The starting design was an antibody Fv set against the strands and neighbouring loops of a cold-shock protein from Hyphomicrobiales.

Target: MCKGTVKHYDGRKGVGIVIPDNGGKDLIIDIKALDRAGLGSPAIGQTLEFDVETDRHGREFAVSLRLT

Starting design: VH: EVQLVESGPALVKPTQTLTLTCSFSGFSLSTSGLDVSWIRQPPGKALEWLALIDLDDSSNYITYSSSLKTRLTISKDTSKSQVVLTMTNMDPVDTATYYCAREDRSMTLFGGVFDLWGRGTLVTVSS VL: QPVLTQPPSASGTPGQRVTISCSGSSSNFRQAEVSWYQQVPGTAPKLLIYGNSDRPSGVPDRFSGSKSATSASLAISGLQSEDEADYYCAALVNLDSNEVVFGGGTKLTVL

Predicted complex (target, then binder):
């Protein structure tokens, strides 16, 4: 269970960046995760709770998004 | 045929303004997620990205190379299927082949991928 | 500004497997998406690999891409004489940017 803040979201691309509260590395947030959670485009500065998943290339994603 | 064609002057004098046109055809502009970029390549040297414009009629999205942004203006006329790049204050170091290239944003998460390129147009800047 | 570093040259003989590396200069390279382009002299670049490892339609599967936290690699198996070209990697400067940076290019010679 992690919390973090949306740093950037590009609606043209359906992808953005979340800064985790624990000071870890930036995480990817994408439109697939937003859609699964029933959320619209996030605002910069919005806080979220999430789990972290890593893809086969070592990229880390915020998934199972929840409002705080 | 899906294609991009660059046009403009082959020779420009130092300090002049370069205007290049990218004419595109064979793909629909009503399909969202398409951008055009300009990319240049000095003879015998690496590729350098210059600018991007969203092809969607309802979008005004534009970005420029941070090092060249004060010299660049990109625009489009989708009714003519054209993208135009203007670069001011040309210098001999700006001699390069100039390409326009298409990006389909659906191909990757973050973009920056050029799946279709024009054949390029050589611009020589010399007195 | 991230720099993508490639060896200036590589070589192999027909039938060999060769690799070309692309090293990122920033800690954000782990999250980057790398693409690869082939440029036959006198022609425009052609996309070979996108999204670190995906091939567009029409690119033979003897071209493959891979990615680690600090580098990307293009591999060409079953090397052919027509593979003699310049190869460029590319990625966004940062994930919140649309600015693209290209590597310096690798000239591949087929001996």
């Amino acid at each position: 269970m992690c919390k973090g803040t949306v740093k950037h979201y590009d609606g043209r691309k359906g992808v953005g960046i979340v800064i985790p509260d624990n000071g870890g590395k930036d995480l990817i947030i994408d439109i697939k995760a937003l859609d699964r959670a029933g959320l619209g485009s996030p605002a910069i500065g919005q806080t979220l709770e999430f789990d972290v998943e890593t893809d086969r290339h070592g990229r880390e994603f915020a998934v199972s998004l929840r409002l705080t | 045929e899906v294609q991009l064609v660059e046009s403009g002057p082959a020779l420009v004098k130092p300090t002049q303004t370069l205007t290049l046109t990218c004419s595109f055809s064979g793909f629909s502009l009503s399909t969202s997620g398409l951008d055009v970029s300009w990319i240049r390549q000095p003879p015998g040297k690496a590729l350098e990205w210059l600018a991007l414009i969203d092809l969607d009629d309802s979008s005004n999205y534009i970005t420029y190379s941070s090092s060249l942004k004060t010299r660049l203006t990109i625009s489009k006329d989708t009714s003519k299927s054209q993208v135009v790049l203007t670069m001011t204050n040309m210098d001999p170091v700006d001699t390069a082949t100039y390409y326009c290239a298409r990006e389909d944003r659906s191909m990757t998460l973050f973009g920056g991928v050029f799946d279709l390129w024009g054949r390029g147009t050589l611009v020589t800047v010399s007195s | 500004q991230p720099v993508l570093t490639q060896p200036p040259s590589a070589s192999g003989t027909p039938g060999q497997r060769v690799t070309i590396s692309c090293s990122g200069s920033s800690s954000n390279f782990r999250q980057a998406e790398v693409s690869w382009y082939q440029q036959v002299p006198g022609t425009a670049p052609k996309l070979l690999i996108y999204g670190n490892s995906d091939r567009p339609s029409g690119v033979p599967d003897r071209f493959s891409g891979s990615k680690s936290a600090t580098s990307a690699s293009l591999a060409i198996s079953g090397l052919q004489s027509e593979d003699e070209a310049d190869y460029y990697c590319a990625a966004l400067v940062n994930l919140d940017s649309n600015e693209v940076v290209f590597g310096g290019g690798t000239k591949l010679t087929v001996l």

Binder residues are marked HC (heavy chain) or LC (light chain) and numbered sequentially along each chain; unmarked residues are the target's. Every structure and effect described here came from computation, not measurement.

HC Asp35 and HC Asp54 formed salt bridges with Arg12, which also lay against HC Tyr61 and the like-charged HC Arg105. HC Leu109 rested on Phe61, while HC Phe110 covered Val15 and Ile28 and hydrogen-bonded through its backbone to Lys13. LC Arg30 sat near Lys25, LC Gln31 bonded to the Asp26 backbone, and LC Glu33 paired with Arg59. LC Leu95 met Ile17, LC Asp96 met His8, and LC Asn98 hydrogen-bonded to Lys13.

## Variant 1

Mutating HC arginine 105 to aspartate, LC glutamine 31 to tyrosine and LC serine 53 to aspartate made the design rank far worse. No reliable binding arrangement emerged. A bulky ring may have disrupted the bond from LC position 31 to Asp26, but the cause could not be isolated.

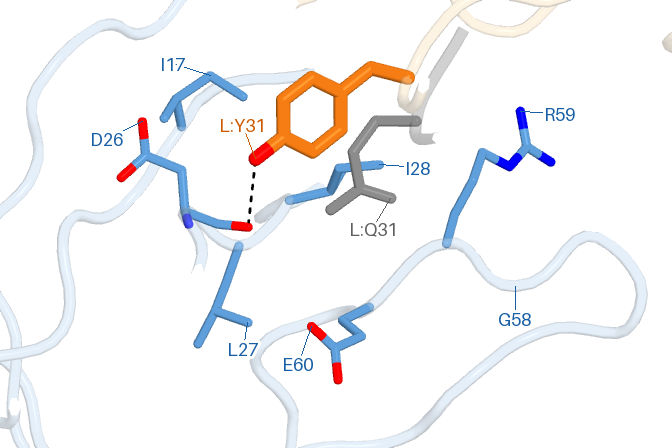
LC glutamine 31 to tyrosine near Asp26, Ile28 and Arg59, with the old side chain gray, the new one orange and target residues blue. The close-ups each come from a single predicted structure, whose polar contacts are dashed; some don't hold up in repeat predictions, and the text doesn't count them.

## Variant 2

LC arginine 30 to isoleucine was predicted to stabilize the complex. The arginine had held a positive charge near Lys25, whereas isoleucine lay against Gly58. LC Ser27 gained a backbone hydrogen bond to Lys25, and LC Asn28 bonded to Asp26. Relief of repulsion, together with a nonpolar contact, probably helped the loop settle. This became the working design.

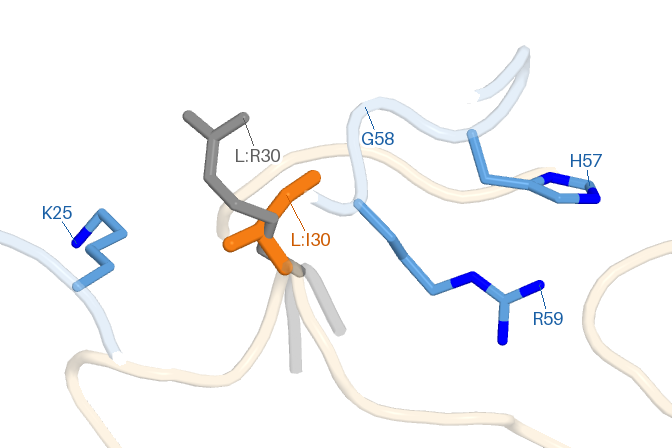
LC arginine 30 to isoleucine, with Lys25 and Gly58.

## Variant 3

With HC phenylalanine 110 changed to lysine, the design was much less likely to bind, by the model, and had no dependable pose. The ring had covered Val15, Ile17 and Ile28. Lysine presumably offered this hydrophobic patch a poor fit and a charge that was costly to bury.

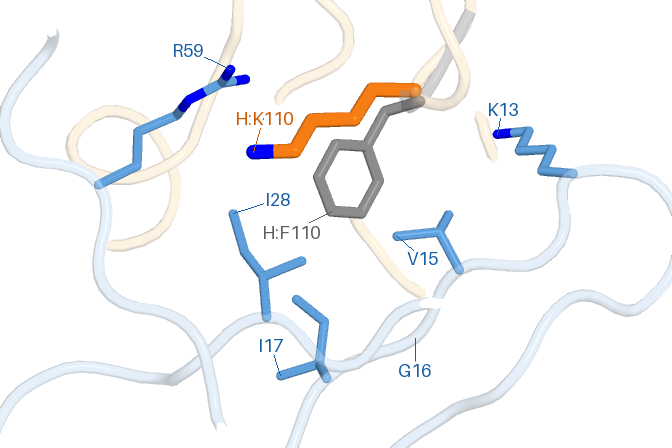
HC phenylalanine 110 to lysine, overlaid on the earlier pose, with Val15, Ile17 and Ile28.

## Variant 4

HC arginine 105 to glutamine, LC glutamine 31 to phenylalanine and LC aspartate 96 to glutamine together ranked far worse, leaving the placement uncertain. The original residues had contacted Arg12, the backbones of Asp26 and Glu60, and His8, respectively. Phenylalanine cannot reproduce an amide's hydrogen bonds, though any of the mutations could have been responsible.

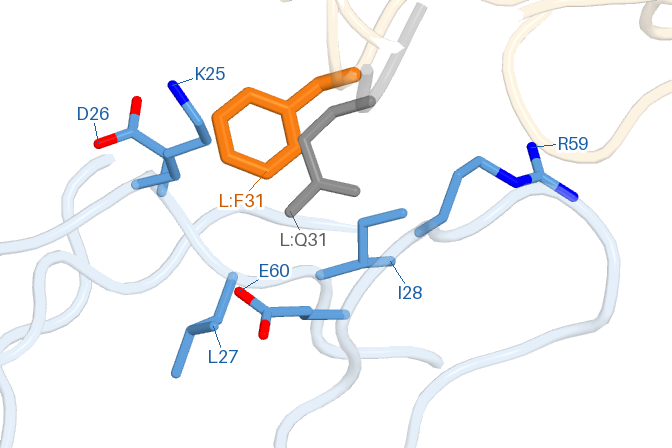
LC glutamine 31 to phenylalanine, overlaid on the earlier pose, with Asp26, Ile28 and Glu60.

## Variant 5

Combining HC tyrosine 61 to glutamate, HC leucine 109 to glutamine and LC asparagine 28 to tyrosine was predicted to destabilize the complex severely. No trustworthy pose remained. The variant had replaced a ring against Arg12, a nonpolar partner for Phe61 and an amide bonded to Asp26, each a plausible loss.

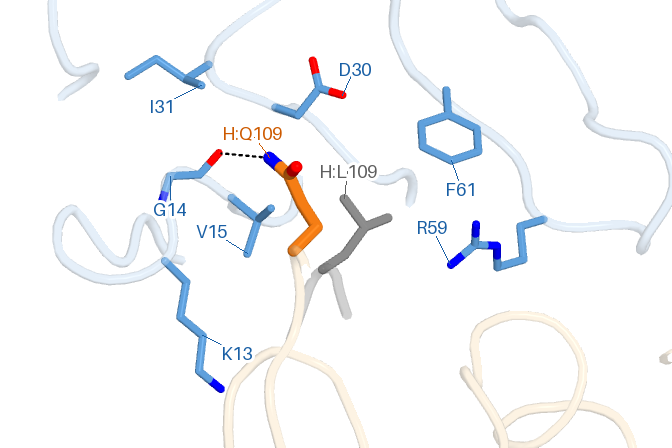
HC leucine 109 to glutamine, with Val15, Arg59 and Phe61.

## Variant 6

LC glutamine 31 to asparagine, paired with LC asparagine 98 to aspartate, ranked better. The shorter LC Asn31 kept the bond to the Asp26 backbone but gave up Glu60, Ile28 and Arg59, and LC Asn28 lost its own bond to that backbone. LC Asp98 replaced a hydrogen bond to Lys13 with salt bridges to Lys13 and Arg12, which may have outweighed its nearness to the acidic Asp10. Both mutations were carried forward.

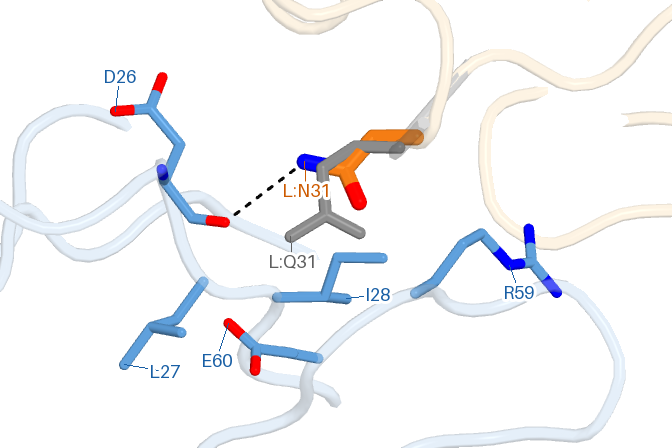
LC glutamine 31 to asparagine, with Asp26, Ile28 and Glu60.

## Variant 7

The design became more likely to bind, by the model, with LC glycine 51 to leucine, LC serine 53 to aspartate and LC valine 93 to alanine. Where serine had only grazed Arg56 and His57, LC Asp53 formed a salt bridge with Arg56, and LC Asn52 gained a hydrogen bond to His57. LC Leu51 merely brushed His57 and Arg59, and LC position 93 had no consistent contact before or after. Charge pairing was the likeliest benefit, though it was not tested alone. All three entered the working design.

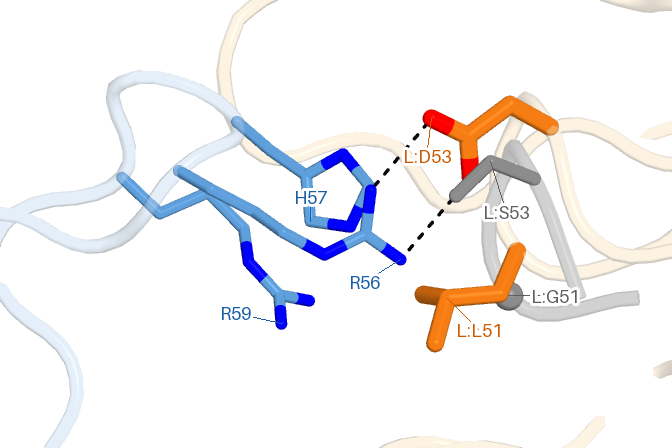
LC serine 53 to aspartate and LC glycine 51 to leucine, with Arg56, His57 and Arg59.

## Variant 8

LC asparagine 28 to threonine ranked far worse. Asparagine had rested against Asp26, but threonine made no lasting contact, and LC Ile30 lost Gly58 too. The asparagine therefore seemed to support the placement of the surrounding loop.

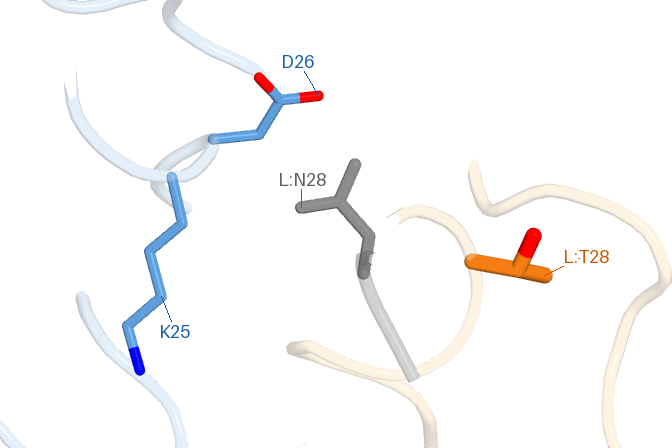
LC asparagine 28 to threonine, with Lys25 and Asp26.

## Variant 9

A large predicted destabilization followed LC isoleucine 30 to lysine with LC aspartate 96 to glycine. Lysine traded Gly58 for a salt bridge with Glu60, while glycine kept little of the contact with His8. LC Leu51 moved against His57, and LC Asn52 lost its hold there. The new ion pair apparently could not repay the losses.

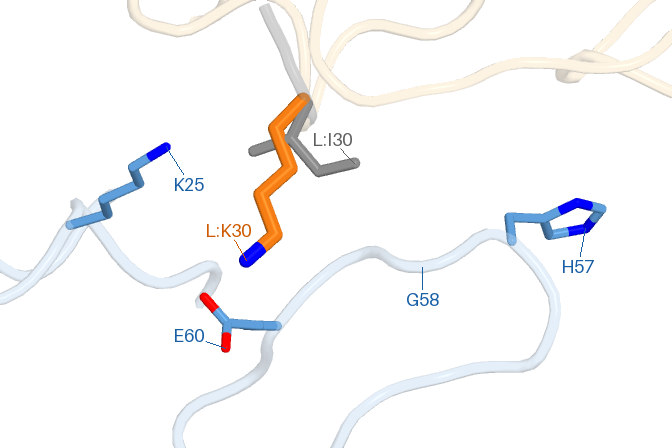
LC isoleucine 30 to lysine, with Lys25, Gly58 and Glu60.

## Variant 10

HC arginine 105 to tyrosine, LC asparagine 28 to tyrosine and LC serine 97 to tyrosine left the design far less likely to bind, by the model. The rings replaced residues beside Arg12, against Asp26 and at the fringe of Lys13, and no convincing pose resulted. Given variant 8, removing LC Asn28 might have been enough.

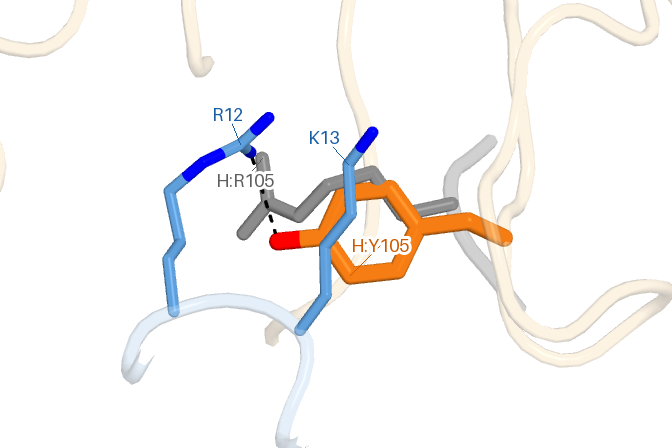
HC arginine 105 to tyrosine, with Arg12 and Lys13.

## Variant 11

The pairing of HC arginine 105 to aspartate and LC isoleucine 30 to aspartate ranked far worse. Although opposite in charge to Arg12, HC Asp105 made no steady contact with the target. LC Asp30 left Gly58 for Lys25 without forming a salt bridge. LC Asp53 exchanged Arg56 for His57, from which LC Asn52 detached. Matching charges evidently did not ensure that side chains could pair.

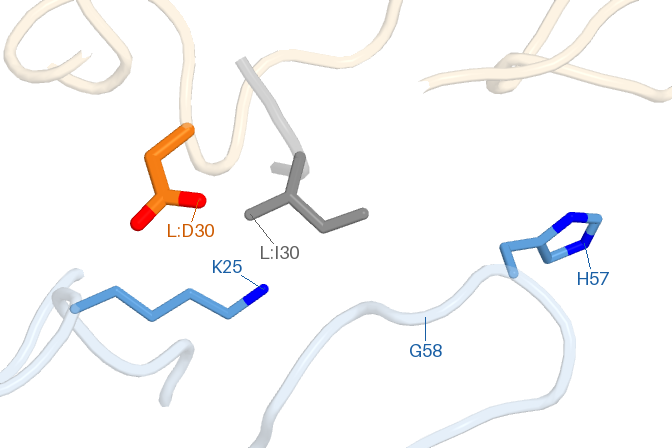
LC isoleucine 30 to aspartate, with Lys25, His57 and Gly58.

## Variant 12

HC tyrosine 61 to phenylalanine, LC asparagine 28 to threonine and LC aspartate 53 to glutamate were together predicted to destabilize the complex greatly. HC Phe61 still lay against Arg12, but the longer LC Glu53 bonded to His57 instead of Arg56, and LC Asn52 lost His57. As in variant 8, the Asp26 and Gly58 contacts of LC positions 28 and 30 vanished, so the threonine could have explained the result.

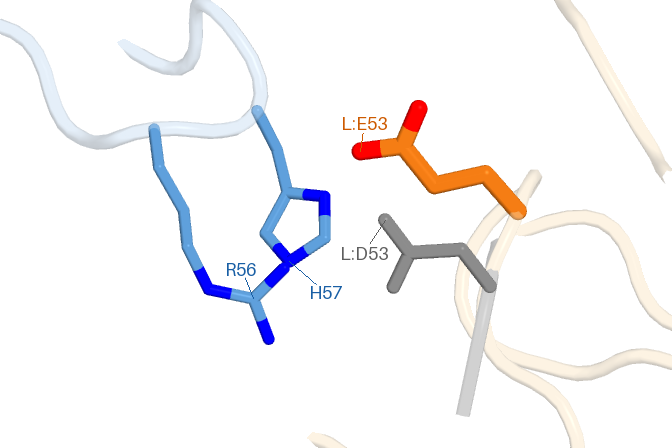
LC aspartate 53 to glutamate, with Arg56 and His57.

## Variant 13

Returning LC asparagine 31 to glutamine while mutating LC leucine 51 to alanine ranked worse. Glutamine kept the bond to the Asp26 backbone and added contact with Ile28, while alanine skimmed His57 but no longer reached Arg59. These small differences did not clearly account for the decline.

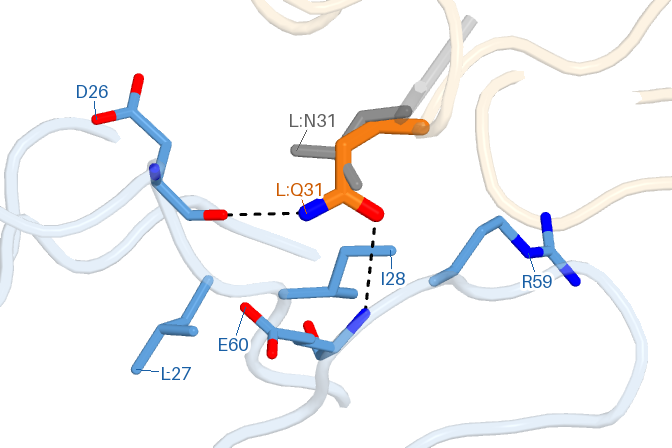
LC asparagine 31 to glutamine, with Asp26 and Ile28.

## Variant 14

By the model, binding was far less likely after HC arginine 105 to proline, HC phenylalanine 110 to aspartate and LC leucine 51 to tryptophan. The pose became unreliable. As in variant 3, a charge had replaced the ring covering Val15, Ile17 and Ile28. Proline might also have strained the loop beside Arg12, and tryptophan might have crowded His57.

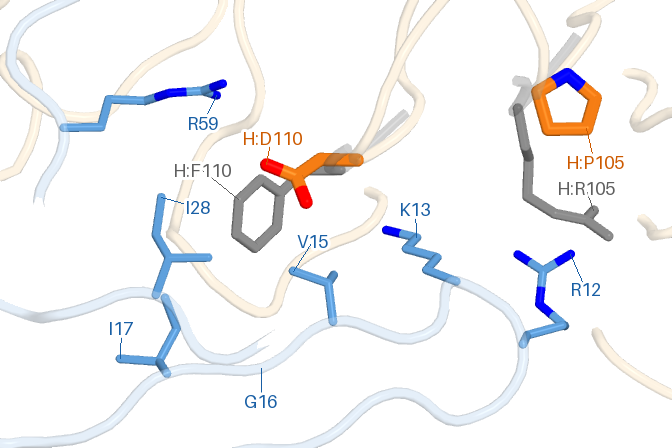
HC phenylalanine 110 to aspartate and HC arginine 105 to proline, overlaid on the earlier pose, with Arg12, Val15, Ile17 and Ile28.

## Variant 15

LC asparagine 28 to leucine was predicted to destabilize the complex sharply. Although close to asparagine in size, leucine did not hold Asp26. LC Ile30 lost Gly58 and LC Asn52 lost His57, despite extra contacts from HC Leu109 and LC Asn31. Taken with the threonine result, this suggested that the site needed the amide's combination of shape and polarity.

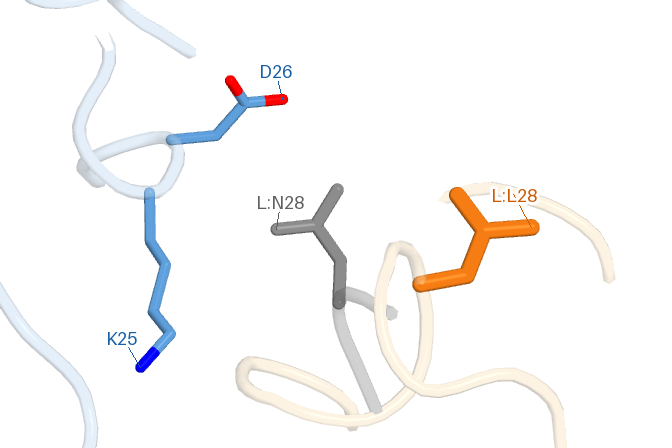
LC asparagine 28 to leucine, with Lys25 and Asp26.

## Variant 16

The variant carrying LC aspartate 98 to phenylalanine ranked worse. The ring removed the like charge near Asp10 but only glanced off Lys13, where aspartate had formed a salt bridge. LC Asp96 gained a salt bridge to Lys7 and HC Arg105 met Lys13, apparently without compensating. This supported the value of an acid at LC position 98.

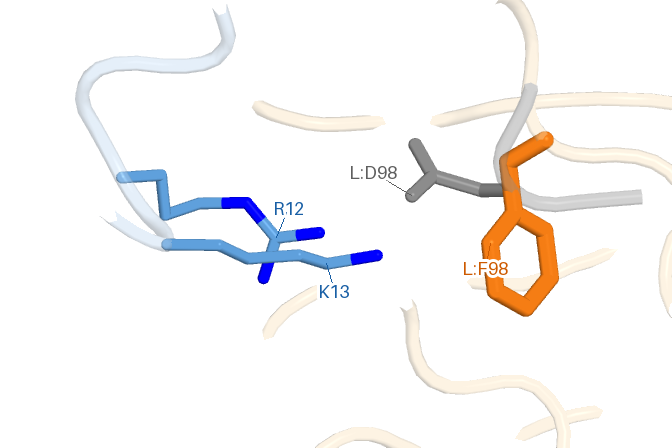
LC aspartate 98 to phenylalanine, with Arg12 and Lys13.

## The final design and the target's preferences

Variant 7 was the best overall, ranking far better than the start with a confidently predicted interface. It kept the original HC and carried LC Ile30, Asn31, Leu51, Asp53, Ala93 and Asp98.

Final design: VH: EVQLVESGPALVKPTQTLTLTCSFSGFSLSTSGLDVSWIRQPPGKALEWLALIDLDDSSNYITYSSSLKTRLTISKDTSKSQVVLTMTNMDPVDTATYYCAREDRSMTLFGGVFDLWGRGTLVTVSS VL: QPVLTQPPSASGTPGQRVTISCSGSSSNFINAEVSWYQQVPGTAPKLLIYLNDDRPSGVPDRFSGSKSATSASLAISGLQSEDEADYYCAALANLDSDEVVFGGGTKLTVL

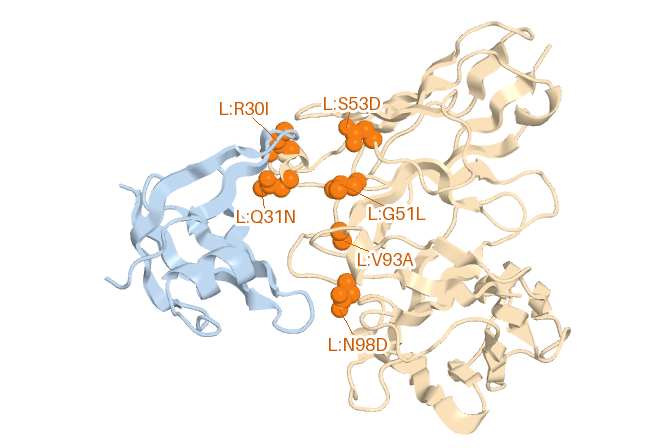
The whole final complex, with the target pale blue, the binder pale orange and side chains differing from the start as orange spheres.

The predictions favored a hydrophobic centre bordered by acids. HC Phe110, HC Leu109 and LC Leu95 covered Val15, Ile17, Ile28 and Phe61. Around them, HC Asp35 and HC Asp54 paired with Arg12, LC Asp98 with Lys13, LC Glu33 with Arg59, and LC Asp53 and LC Asp54 with Arg56. Near Asp26, the preference was for short amides at LC positions 28 and 31, with nonpolar LC Ile30 against Gly58. Single mutations supported HC Phe110, LC Asn28, LC Ile30 and LC Asp98; the other assignments rested on contacts or combined changes.

The predictions disfavored a charge at HC position 110 or LC position 30, and any tested replacement of LC Asn28. Every variant lacking HC Arg105 also fared badly despite its like charge beside Arg12, but it was never mutated alone, so its role remained uncertain.